# Editing a nanobody against a Thermoplasmata polysaccharide biosynthesis protein

The surface that this nanobody comes to cover, on a polysaccharide biosynthesis protein from Thermoplasmata, spans several β-strands and the helices and loops around them. It presents a mixture of hydrophobic, acidic and basic side chains.

Target sequence: MKVALLCSWGGHMQQMFELRDAWGKHDYEIITYESERIKGMDEPLIRIFPPWISRLKFLWSLGKAVVKLTFDRPDVLISTGMGMTDIFLFPYCKKILRTYTIYIESAADVCKISGTGAFVRRFSDRFLVKWEELAEEIGAEYKGGVF

Starting nanobody (VHH) sequence: EVQLVESGGGLVQPGGSLRLSCAASGRGERFFAMAWFRQAPGQEREFVAGIIDIRDRTLYADSVRGRFTNSRDNSKNTLYLQMNSLRAEDTAVYYCAAARGFSISSLENPAEYKYWGQGTLVTVSS

Folding the sequences together gives this model.
């Protein structure tokens, strides 16, 4: 399967790598924000310019990502959180590309969903708020948050 | 708790038709993949037909291609197997299987499915 992984750098990316056993055996690519923190990564990357720095550069890089995803369609889209990029890519991937979409609400440990999570939920085939629910979703046993 | 319940098995003449159903109960959530497997006495469990929630892709075993049709209802919680032109070698216990996540690498591998039904017997005999 072809898997697209949406995560901003830092904690959201760390959460994505904790799930490596679920997606790492597939043909995957990571969509993340351009940053010095991602330099030296060996994983295949699609880089989006952060919208809080320049909205024009964000829309340009997002447009290029949309074109790439259209010609190399993912079977599954997983996000642990990428904010504005989630808001654009979830509707597009689910409605146009018919990709299976999974959103993982990383703030669920505090019993509240994010504003991004509330919006993308309607475009998510699975909306996960607990690690145990994620383990069941991917067909693996829960083993201390690695799935 | 997710439970799968098969129905529609029975005795049928060669060349006849039968329709199996598999109803999923519990939370009512969609499955990423659902499949039919069968096991004849003294044989290993074999793949029959599978469906995946990626653009409604389906896969059939070569032995049943063109005779069996696998489908799901609009809720994607009920799996159907329309079996036409039945043969004696189709005699087996038919099992419904489901996987919730995308971790499945092959629809044909029974180890990839977490949820299983109890089975329904199909007998093709004169």
């Amino acid at each position: 399967m072809k898997v697209a992984l949406l995560c901003s750098w830092g904690g959201h990316m760390q959460q994505m790598f904790e799930l490596r056993d679920a997606w790492g055996k597939h043909d995957y690519e990571i969509i993340t924000y351009e940053s010095e923190r991602i330099k030296g990564m060996d994983e295949p990357l699609i880089r989006i310019f952060p919208p809080w720095i320049s909205r024009l550069k964000f829309l340009w890089s997002l447009g290029k990502a949309v074109v790439k995803l259209t010609f190399d369609r993912p079977d599954v889209l997983i996000s642990t959180g990428m904010g504005m990029t989630d808001i654009f890519l979830f509707p597009y991937c689910k409605k146009i590309l018919r990709t299976y979409t999974i959103y993982i609400e990383s703030a669920a440990d505090v019993c509240k969903i994010s504003g991004t999570g509330a919006f993308v939920r309607r475009f998510s085939d699975r909306f996960l708020v607990k690690w145990e629910e994620l383990a069941e979703e991917i067909g693996a046993e829960y083993k201390g948050g690695v799935f | 708790e997710v439970q799968l319940v098969e129905s529609g098995g029975g005795l049928v003449q060669p060349g006849g038709s039968l329709r199996l159903s598999c109803a999923a109960s519990g939370r009512g959530e969609r499955f990423f993949a659902m499949a039919w497997f069968r096991q004849a006495p003294g044989q290993e469990r074999e793949f029959v037909a599978g469906i995946i929630d990626i653009r409604d892709r389906t896969l059939y075993a070569d032995s049943v291609r063109g005779r069996f049709t696998n489908s799901r209802d609009n809720s994607k919680n009920t799996l159907y197997l329309q079996m036409n032109s039945l043969r004696a070698e189709d005699t087996a216990v038919y099992y419904c299987a489901a996987a919730r996540g995308f971790s499945i690498s092959s629809l044909e591998n029974p180890a990839e499915y977490k949820y299983w039904g109890q089975g329904t017997l199909v007998t093709v005999s004169s």

Every structure and outcome described here comes from computation, and none has been measured in an experiment. Residues are numbered sequentially along each chain, without an antibody numbering scheme. Each mutant is made from the best design so far and compared with it, and the edits fall in the binder's three recognition loops, CDR1, CDR2 and CDR3.

## F32V/G101D

F32V/G101D is computed to be unfavorable. It removes an aromatic ring from CDR1 and adds an acid to CDR3. Neither the starting design nor the mutant can be placed reliably on the target, so contacts offer no explanation.

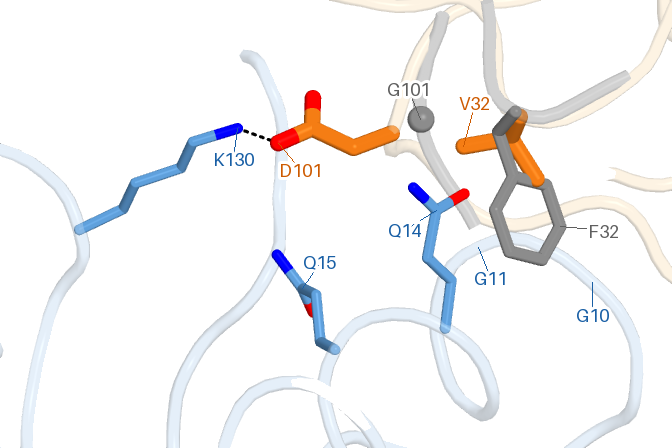
F32V/G101D near target Gln14, Gln15 and Lys130, with the old binder laid onto the new pose, old side chains in gray, new ones in orange and target residues in blue. Here and below, any dashes link polar atoms that lie close in one sampled model; the discussion ignores those that don't recur across predictions.

## E29D/S103N

With E29D/S103N, predicted affinity is higher. The binder now takes up a defined position, in which Asn103 of CDR3 hydrogen-bonds to target Lys25 and His26 and to the backbone of target Asp21 and Ile138. An amide reaches farther than a serine hydroxyl and has separate donor and acceptor groups, which may help anchor the loop. Asp29 in CDR1 has no consistent partner, but neither edit is tested alone. Both are carried forward.

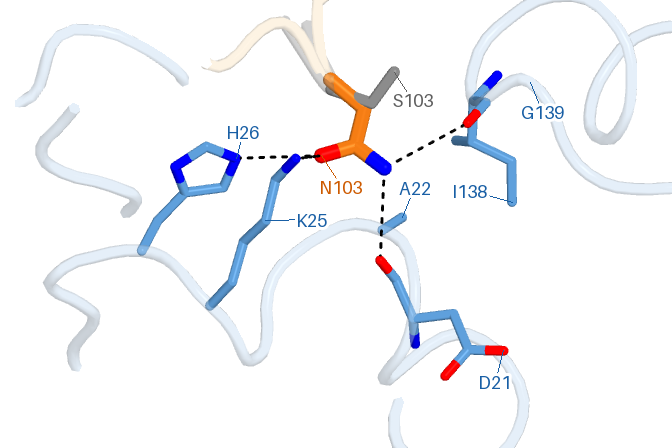
S103N with target Asp21, Lys25, His26 and Ile138.

## R30E/R55Y

R30E/R55Y is computed to be strongly unfavorable, and the binder's position becomes uncertain. Before the edits, Arg30 in CDR1 forms a salt bridge with target Asp125. Arg55 in CDR2 forms another with target Asp75 and hydrogen-bonds to the backbone of target Pro74 and Leu97. Neither replacement can form an ion pair with an aspartate, which may contribute to the loss.

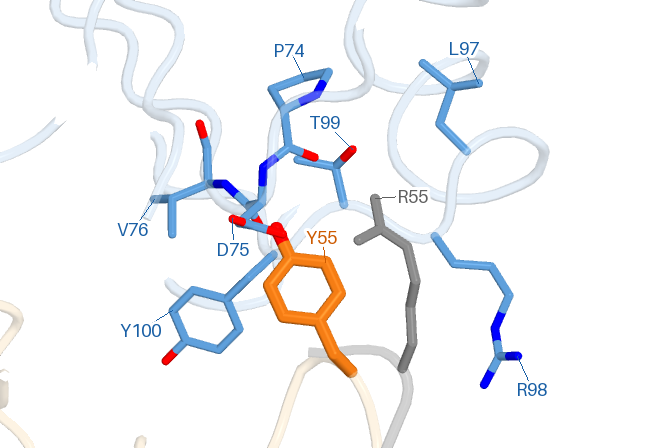
R55Y laid onto the earlier pose, beside target Pro74, Asp75, Leu97 and Arg98.

## N103T/Y115W

Predicted affinity is lower for N103T/Y115W, which yields no dependable complex. Of these CDR3 residues, Tyr115 only grazes target Glu136, whereas Asn103 holds a hydrogen-bond network. Short, branched threonine probably cannot span the same partners, although the bulkier tryptophan may also matter.

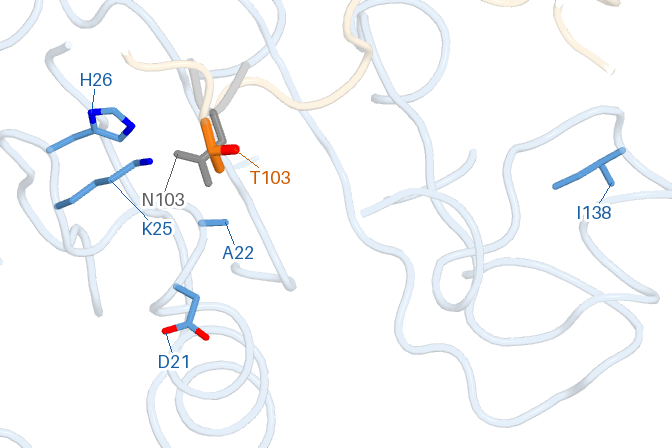
N103T with target Asp21, Lys25, His26 and Ile138.

## R55K/G101D

R55K/G101D gives much lower predicted affinity and no settled binding mode. Lysine keeps the charge of binder Arg55 but lacks its flat guanidinium group, which can donate hydrogen bonds across a wide edge. The other edit puts an acid where binder Gly101 brushes target Glu136 and Glu137, so repulsion is also plausible.

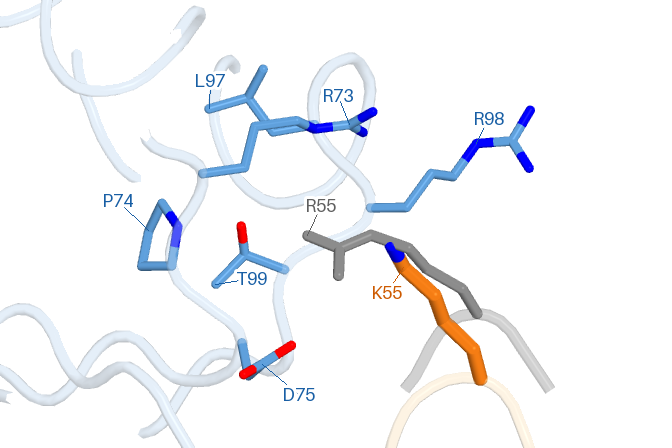
R55K with target Arg73, Pro74, Asp75 and Leu97.

## F32H/G101R

The pair F32H/G101R is computed to be highly unfavorable, leaving the binder without a clear site. Binder Phe32 rests against target Tyr100, a strand residue, and the more polar histidine may suit that contact less well. Arginine at binder position 101 might seem to complement the nearby glutamates, but it also adds considerable bulk. The two effects cannot be separated.

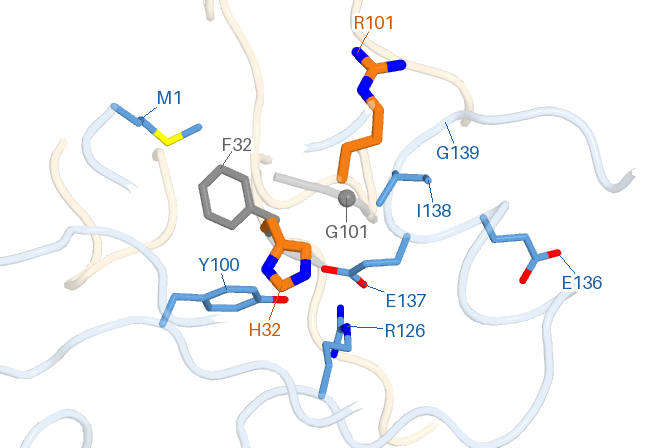
F32H/G101R laid onto the earlier pose, near target Tyr100, Glu136 and Glu137.

## I54L/R55K

For I54L/R55K, predicted affinity is much lower, and no reliable arrangement emerges. Ile54 in CDR2 lies against target Met1 and Asp75, next to the hydrogen bonds of binder Arg55. Both edits look conservative, yet preserving hydrophobicity and charge does not preserve shape.

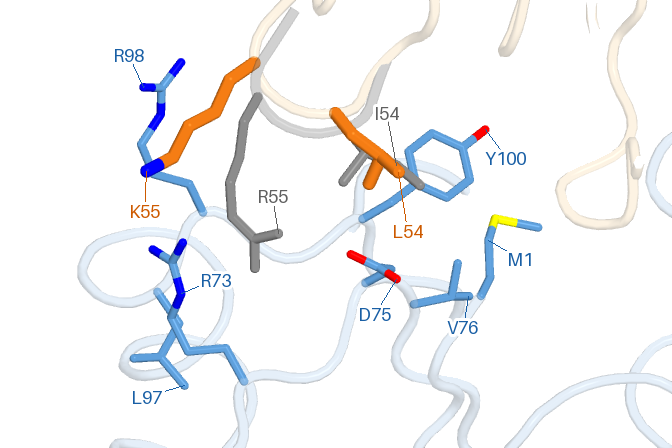
I54L/R55K laid onto the earlier pose, near target Met1, Asp75 and Leu97.

## R30S/Y115P

R30S/Y115P is computed to be unfavorable. Binder Arg30 pairs with target Asp125 but also sits near the like charge of target Lys94, so removing it has mixed implications. Proline at binder position 115 replaces a marginal contact and could distort the base of CDR3. The mutant's placement is too uncertain to show the cause.

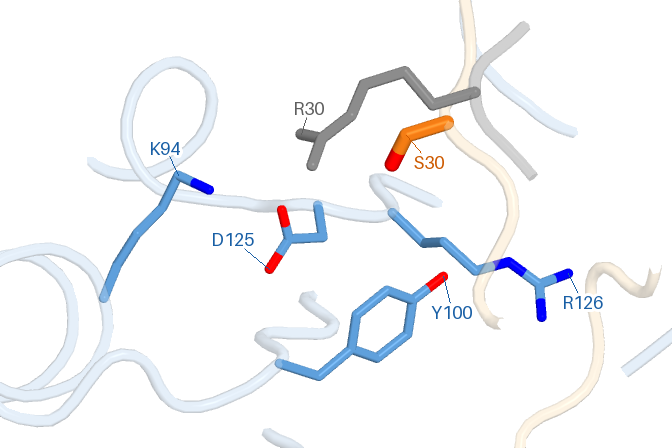
R30S with target Lys94, Tyr100, Asp125 and Arg126.

## R100T/F102I

R100T/F102I lowers predicted affinity sharply, and the complex is no longer well defined. In CDR3, Arg100 forms a salt bridge with target Glu136, while Phe102 nestles among target Met1, Ala22, Val76, Ile78 and Ile102. A smaller, branched isoleucine probably fills this hydrophobic patch less well, though the loss of the salt bridge accompanies that change.

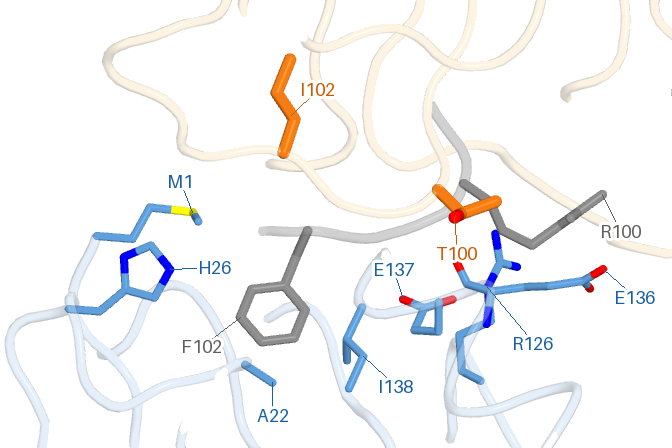
R100T/F102I laid onto the earlier pose, near target Met1, Ala22, His26 and Glu136.

## I54P/S105D

I54P/S105D is computed to be favorable. Binder Pro54 keeps the contact with target Asp75 and gives up the one with Met1. In CDR3, Ser105 only skims target Lys25, and its replacement, Asp105, finds no steady partner in this model.

CDR1 contacts shift as well. Binder Asp29 now leans on target Arg126, and binder Arg30 gains packing and a backbone hydrogen bond with target Tyr100. Arg30 also leaves target Lys94, while losing its salt bridge to Asp125 and its hydrogen bond to Arg126. Proline may help by stiffening CDR2, but the local contacts alone do not explain the gain. Both edits are kept.

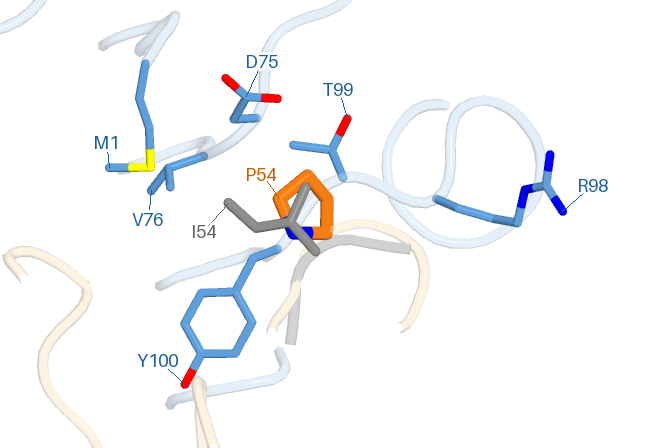
I54P with target Met1, Asp75 and Tyr100.

## R30F/F31Y

With R30F/F31Y, predicted affinity is far lower and the binder has no trustworthy placement. Beforehand, the backbone of binder Arg30 hydrogen-bonds to target Tyr100 and Asp125, and binder Phe31 makes only glancing contact with that tyrosine. A rigid ring at position 30 could disturb those bonds, though the added hydroxyl at 31 cannot be excluded.

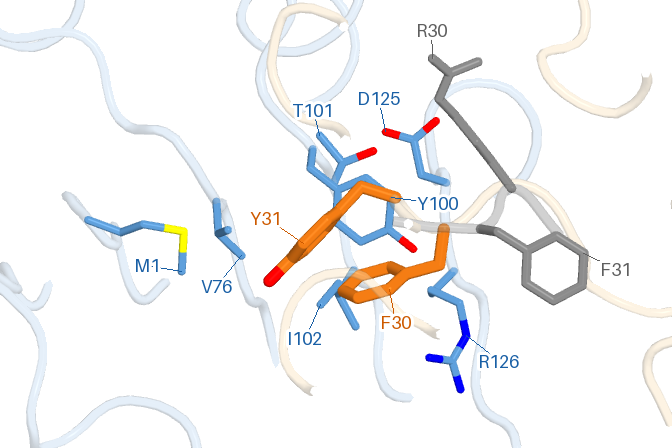
R30F/F31Y laid onto the earlier pose, near target Tyr100, Asp125 and Arg126.

## R30N/G101S

Predicted affinity is higher for R30N/G101S. Binder Asn30 retains the backbone hydrogen bonds and adds a side-chain bond to target Asp125, so a positive charge appears unnecessary here. Binder position 101 trades a light touch on target Glu137 for equally light ones on Arg126 and Phe147.

Elsewhere, binder Phe32 reaches target Met1, and binder Arg100 moves away from the like-charged target Arg126. Binder Asp53 gains a salt bridge with target Lys94 but approaches target Asp125. The benefit may be spread over several of these changes, and this mutant becomes the best design so far.

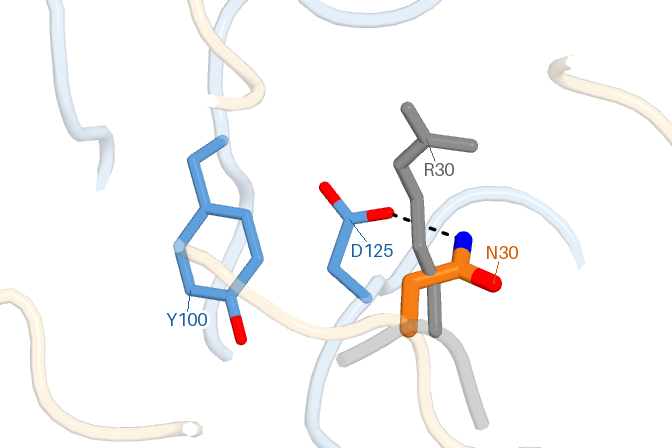
R30N with target Tyr100 and Asp125.

## D53A/R100Y

The D53A/R100Y mutant is computed to be favorable. Ala53 in CDR2 still contacts target Tyr100, shedding both the salt bridge to Lys94 and the repulsion from Asp125. In CDR3, where Arg100 made only faint contacts, the binder's new Tyr100 lies against target Arg126 and Glu137. Neutral side chains may suit these positions because each faces both positive and negative groups. The two edits go forward together.

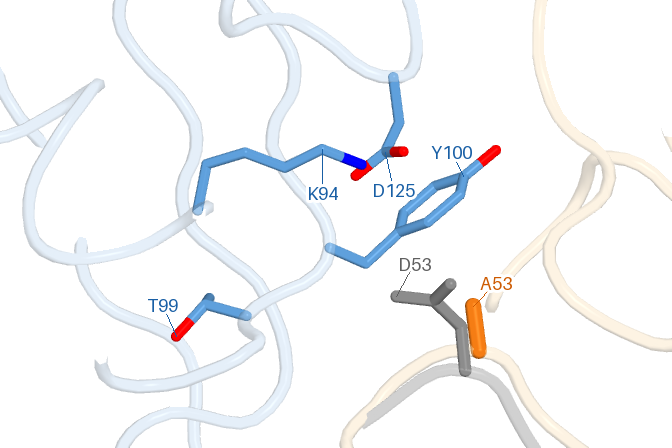
D53A with target Lys94, Tyr100 and Asp125.

## F31P/A99T

F31P/A99T leaves predicted affinity about the same. Binder Pro31 grazes target Tyr100 as phenylalanine did, and CDR3 position 99 has no regular partner in either form. Binder Phe32 gains a backbone hydrogen bond to target Tyr100, perhaps offsetting the loss of a salt bridge that binder Asp105 has by now formed with target Lys25. The edits are not kept.

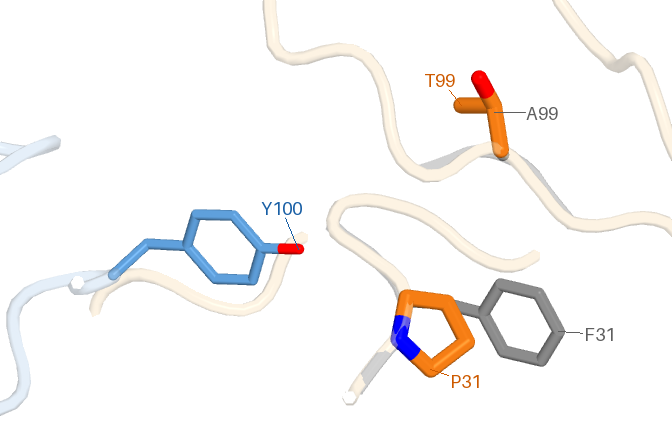
F31P/A99T with target Tyr100.

## R27E/R55V

R27E/R55V is computed to be very unfavorable, with no credible docked structure. Arg27 in CDR1 lies near target Arg126, so reversing its charge looks helpful in principle. Valine at binder position 55, however, can supply neither the salt bridge to target Asp75 nor the side-chain hydrogen bonds to Pro74 and Leu97, making it the likelier cause.

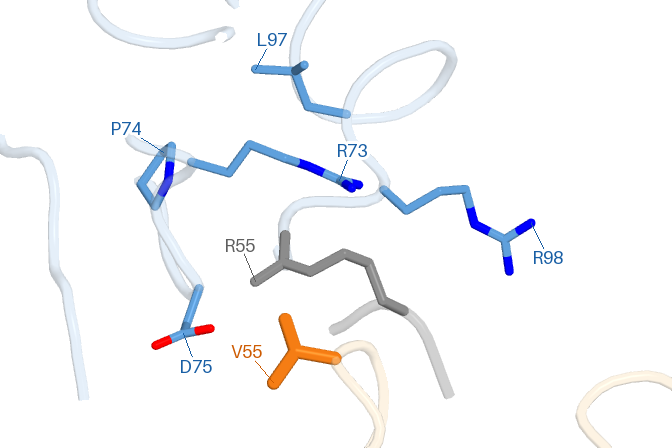
R55V with target Pro74, Asp75, Leu97 and Arg98.

## R55K/Y100F

R55K/Y100F has lower predicted affinity. Here the complex stays defined: binder Lys55 makes none of arginine's bonds to target Pro74, Asp75, Leu97 or Arg98, and instead sits near the positive target Arg73. Binder Phe100 keeps contact with target Arg126 but loses Glu137. Salt bridges from binder Arg57 to target Asp75 and from binder Asp105 to target Lys25 also disappear. Although both edits may contribute, charge alone seems insufficient at position 55.

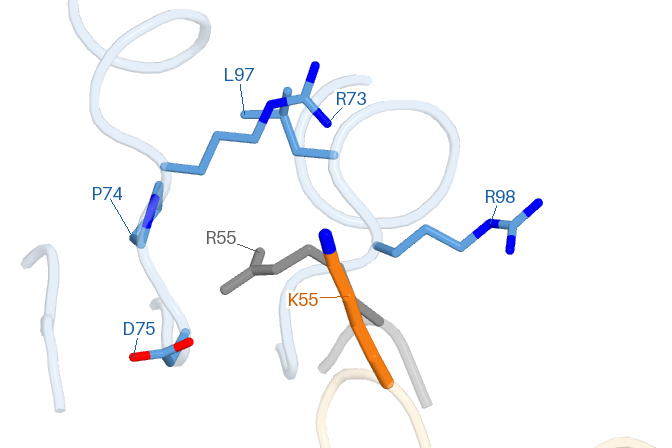
R55K with target Arg73, Pro74, Asp75, Leu97 and Arg98.

## R57I/F102I

Predicted affinity is much lower after R57I/F102I, and the binding mode is unresolved. The edits remove the CDR2 charge that pairs position 57 with target Asp75, along with the CDR3 ring that occupies the hydrophobic patch. Both mutants containing F102I fare very poorly, which suggests that the ring matters without isolating its effect.

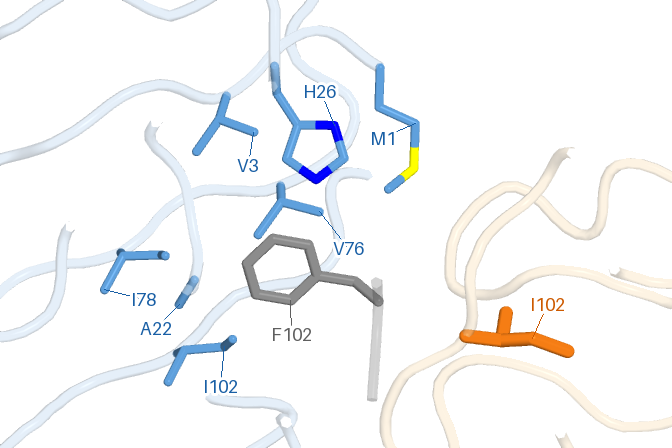
F102I laid onto the earlier pose, among target Met1, Ala22, Val76, Ile78 and Ile102.

## A53L/Y100F

A53L/Y100F is computed to be roughly neutral. Binder Leu53 keeps the contact with target Tyr100 and extends to Asp125. Binder Phe100 stays against target Arg126, loses Glu137 and gains a backbone hydrogen bond to target Tyr100. Each edit may be tolerated, or their effects may cancel. Neither is carried forward.

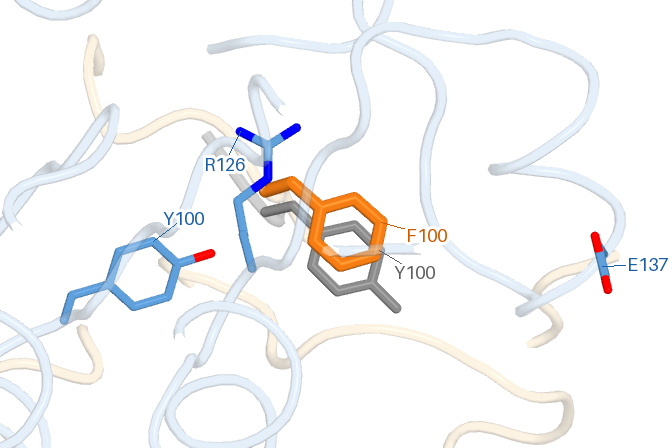
Binder Y100F with target Tyr100, Arg126 and Glu137.

## E29D/R30N/D53A/I54P/R100Y/G101S/S103N/S105D

The best design overall is the one reached with D53A/R100Y, which also carries E29D/S103N, I54P/S105D and R30N/G101S. Its predicted affinity is far higher than that of the starting design, and its interface is modelled with confidence.

Final sequence: EVQLVESGGGLVQPGGSLRLSCAASGRGDNFFAMAWFRQAPGQEREFVAGIIAPRDRTLYADSVRGRFTNSRDNSKNTLYLQMNSLRAEDTAVYYCAAAYSFNIDSLENPAEYKYWGQGTLVTVSS

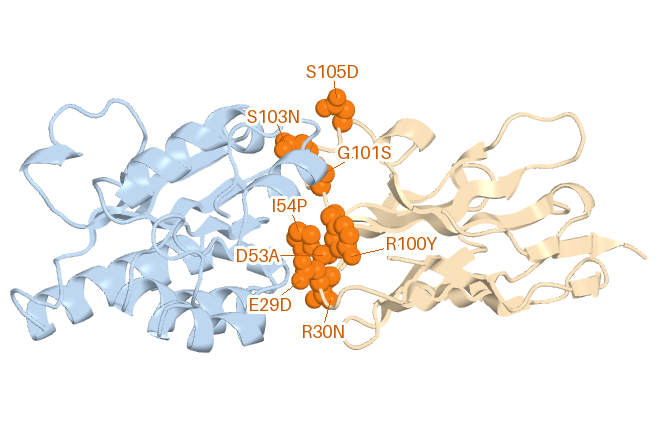
The whole final complex, with the target in pale blue, the binder in pale orange and side chains that differ from the start as orange spheres.

## What this target wants from a binder

The predictions favor three apparent anchors on the binder. Arginine at 55 pairs with target Asp75 and bonds to the neighboring target backbone. Phenylalanine at 102 covers the hydrophobic patch around target Val76, Ile78 and Ile102. Asparagine at 103 hydrogen-bonds to target His26 and, in the final model, the backbone of target Ala22.

Around these, the favored binder has a compact amide at 30 for target Asp125, and nonpolar Phe32, Ala53 and Pro54 against target Tyr100. An aromatic ring at binder position 100 meets target Arg126, with a small neutral residue beside it at 101. Binder Asp29, Asp56, Arg57 and Asp105 add salt bridges to target Arg126, Arg98, Asp75 and Lys25, respectively.

The predictions disfavor mutants that replace binder Arg55, even with lysine, or that put isoleucine at 102, threonine at 103, valine or histidine at 32, or a charge at 101. The same holds for glutamate, serine or phenylalanine at 30. Because every mutant carries two edits, these preferences at single positions remain inferences.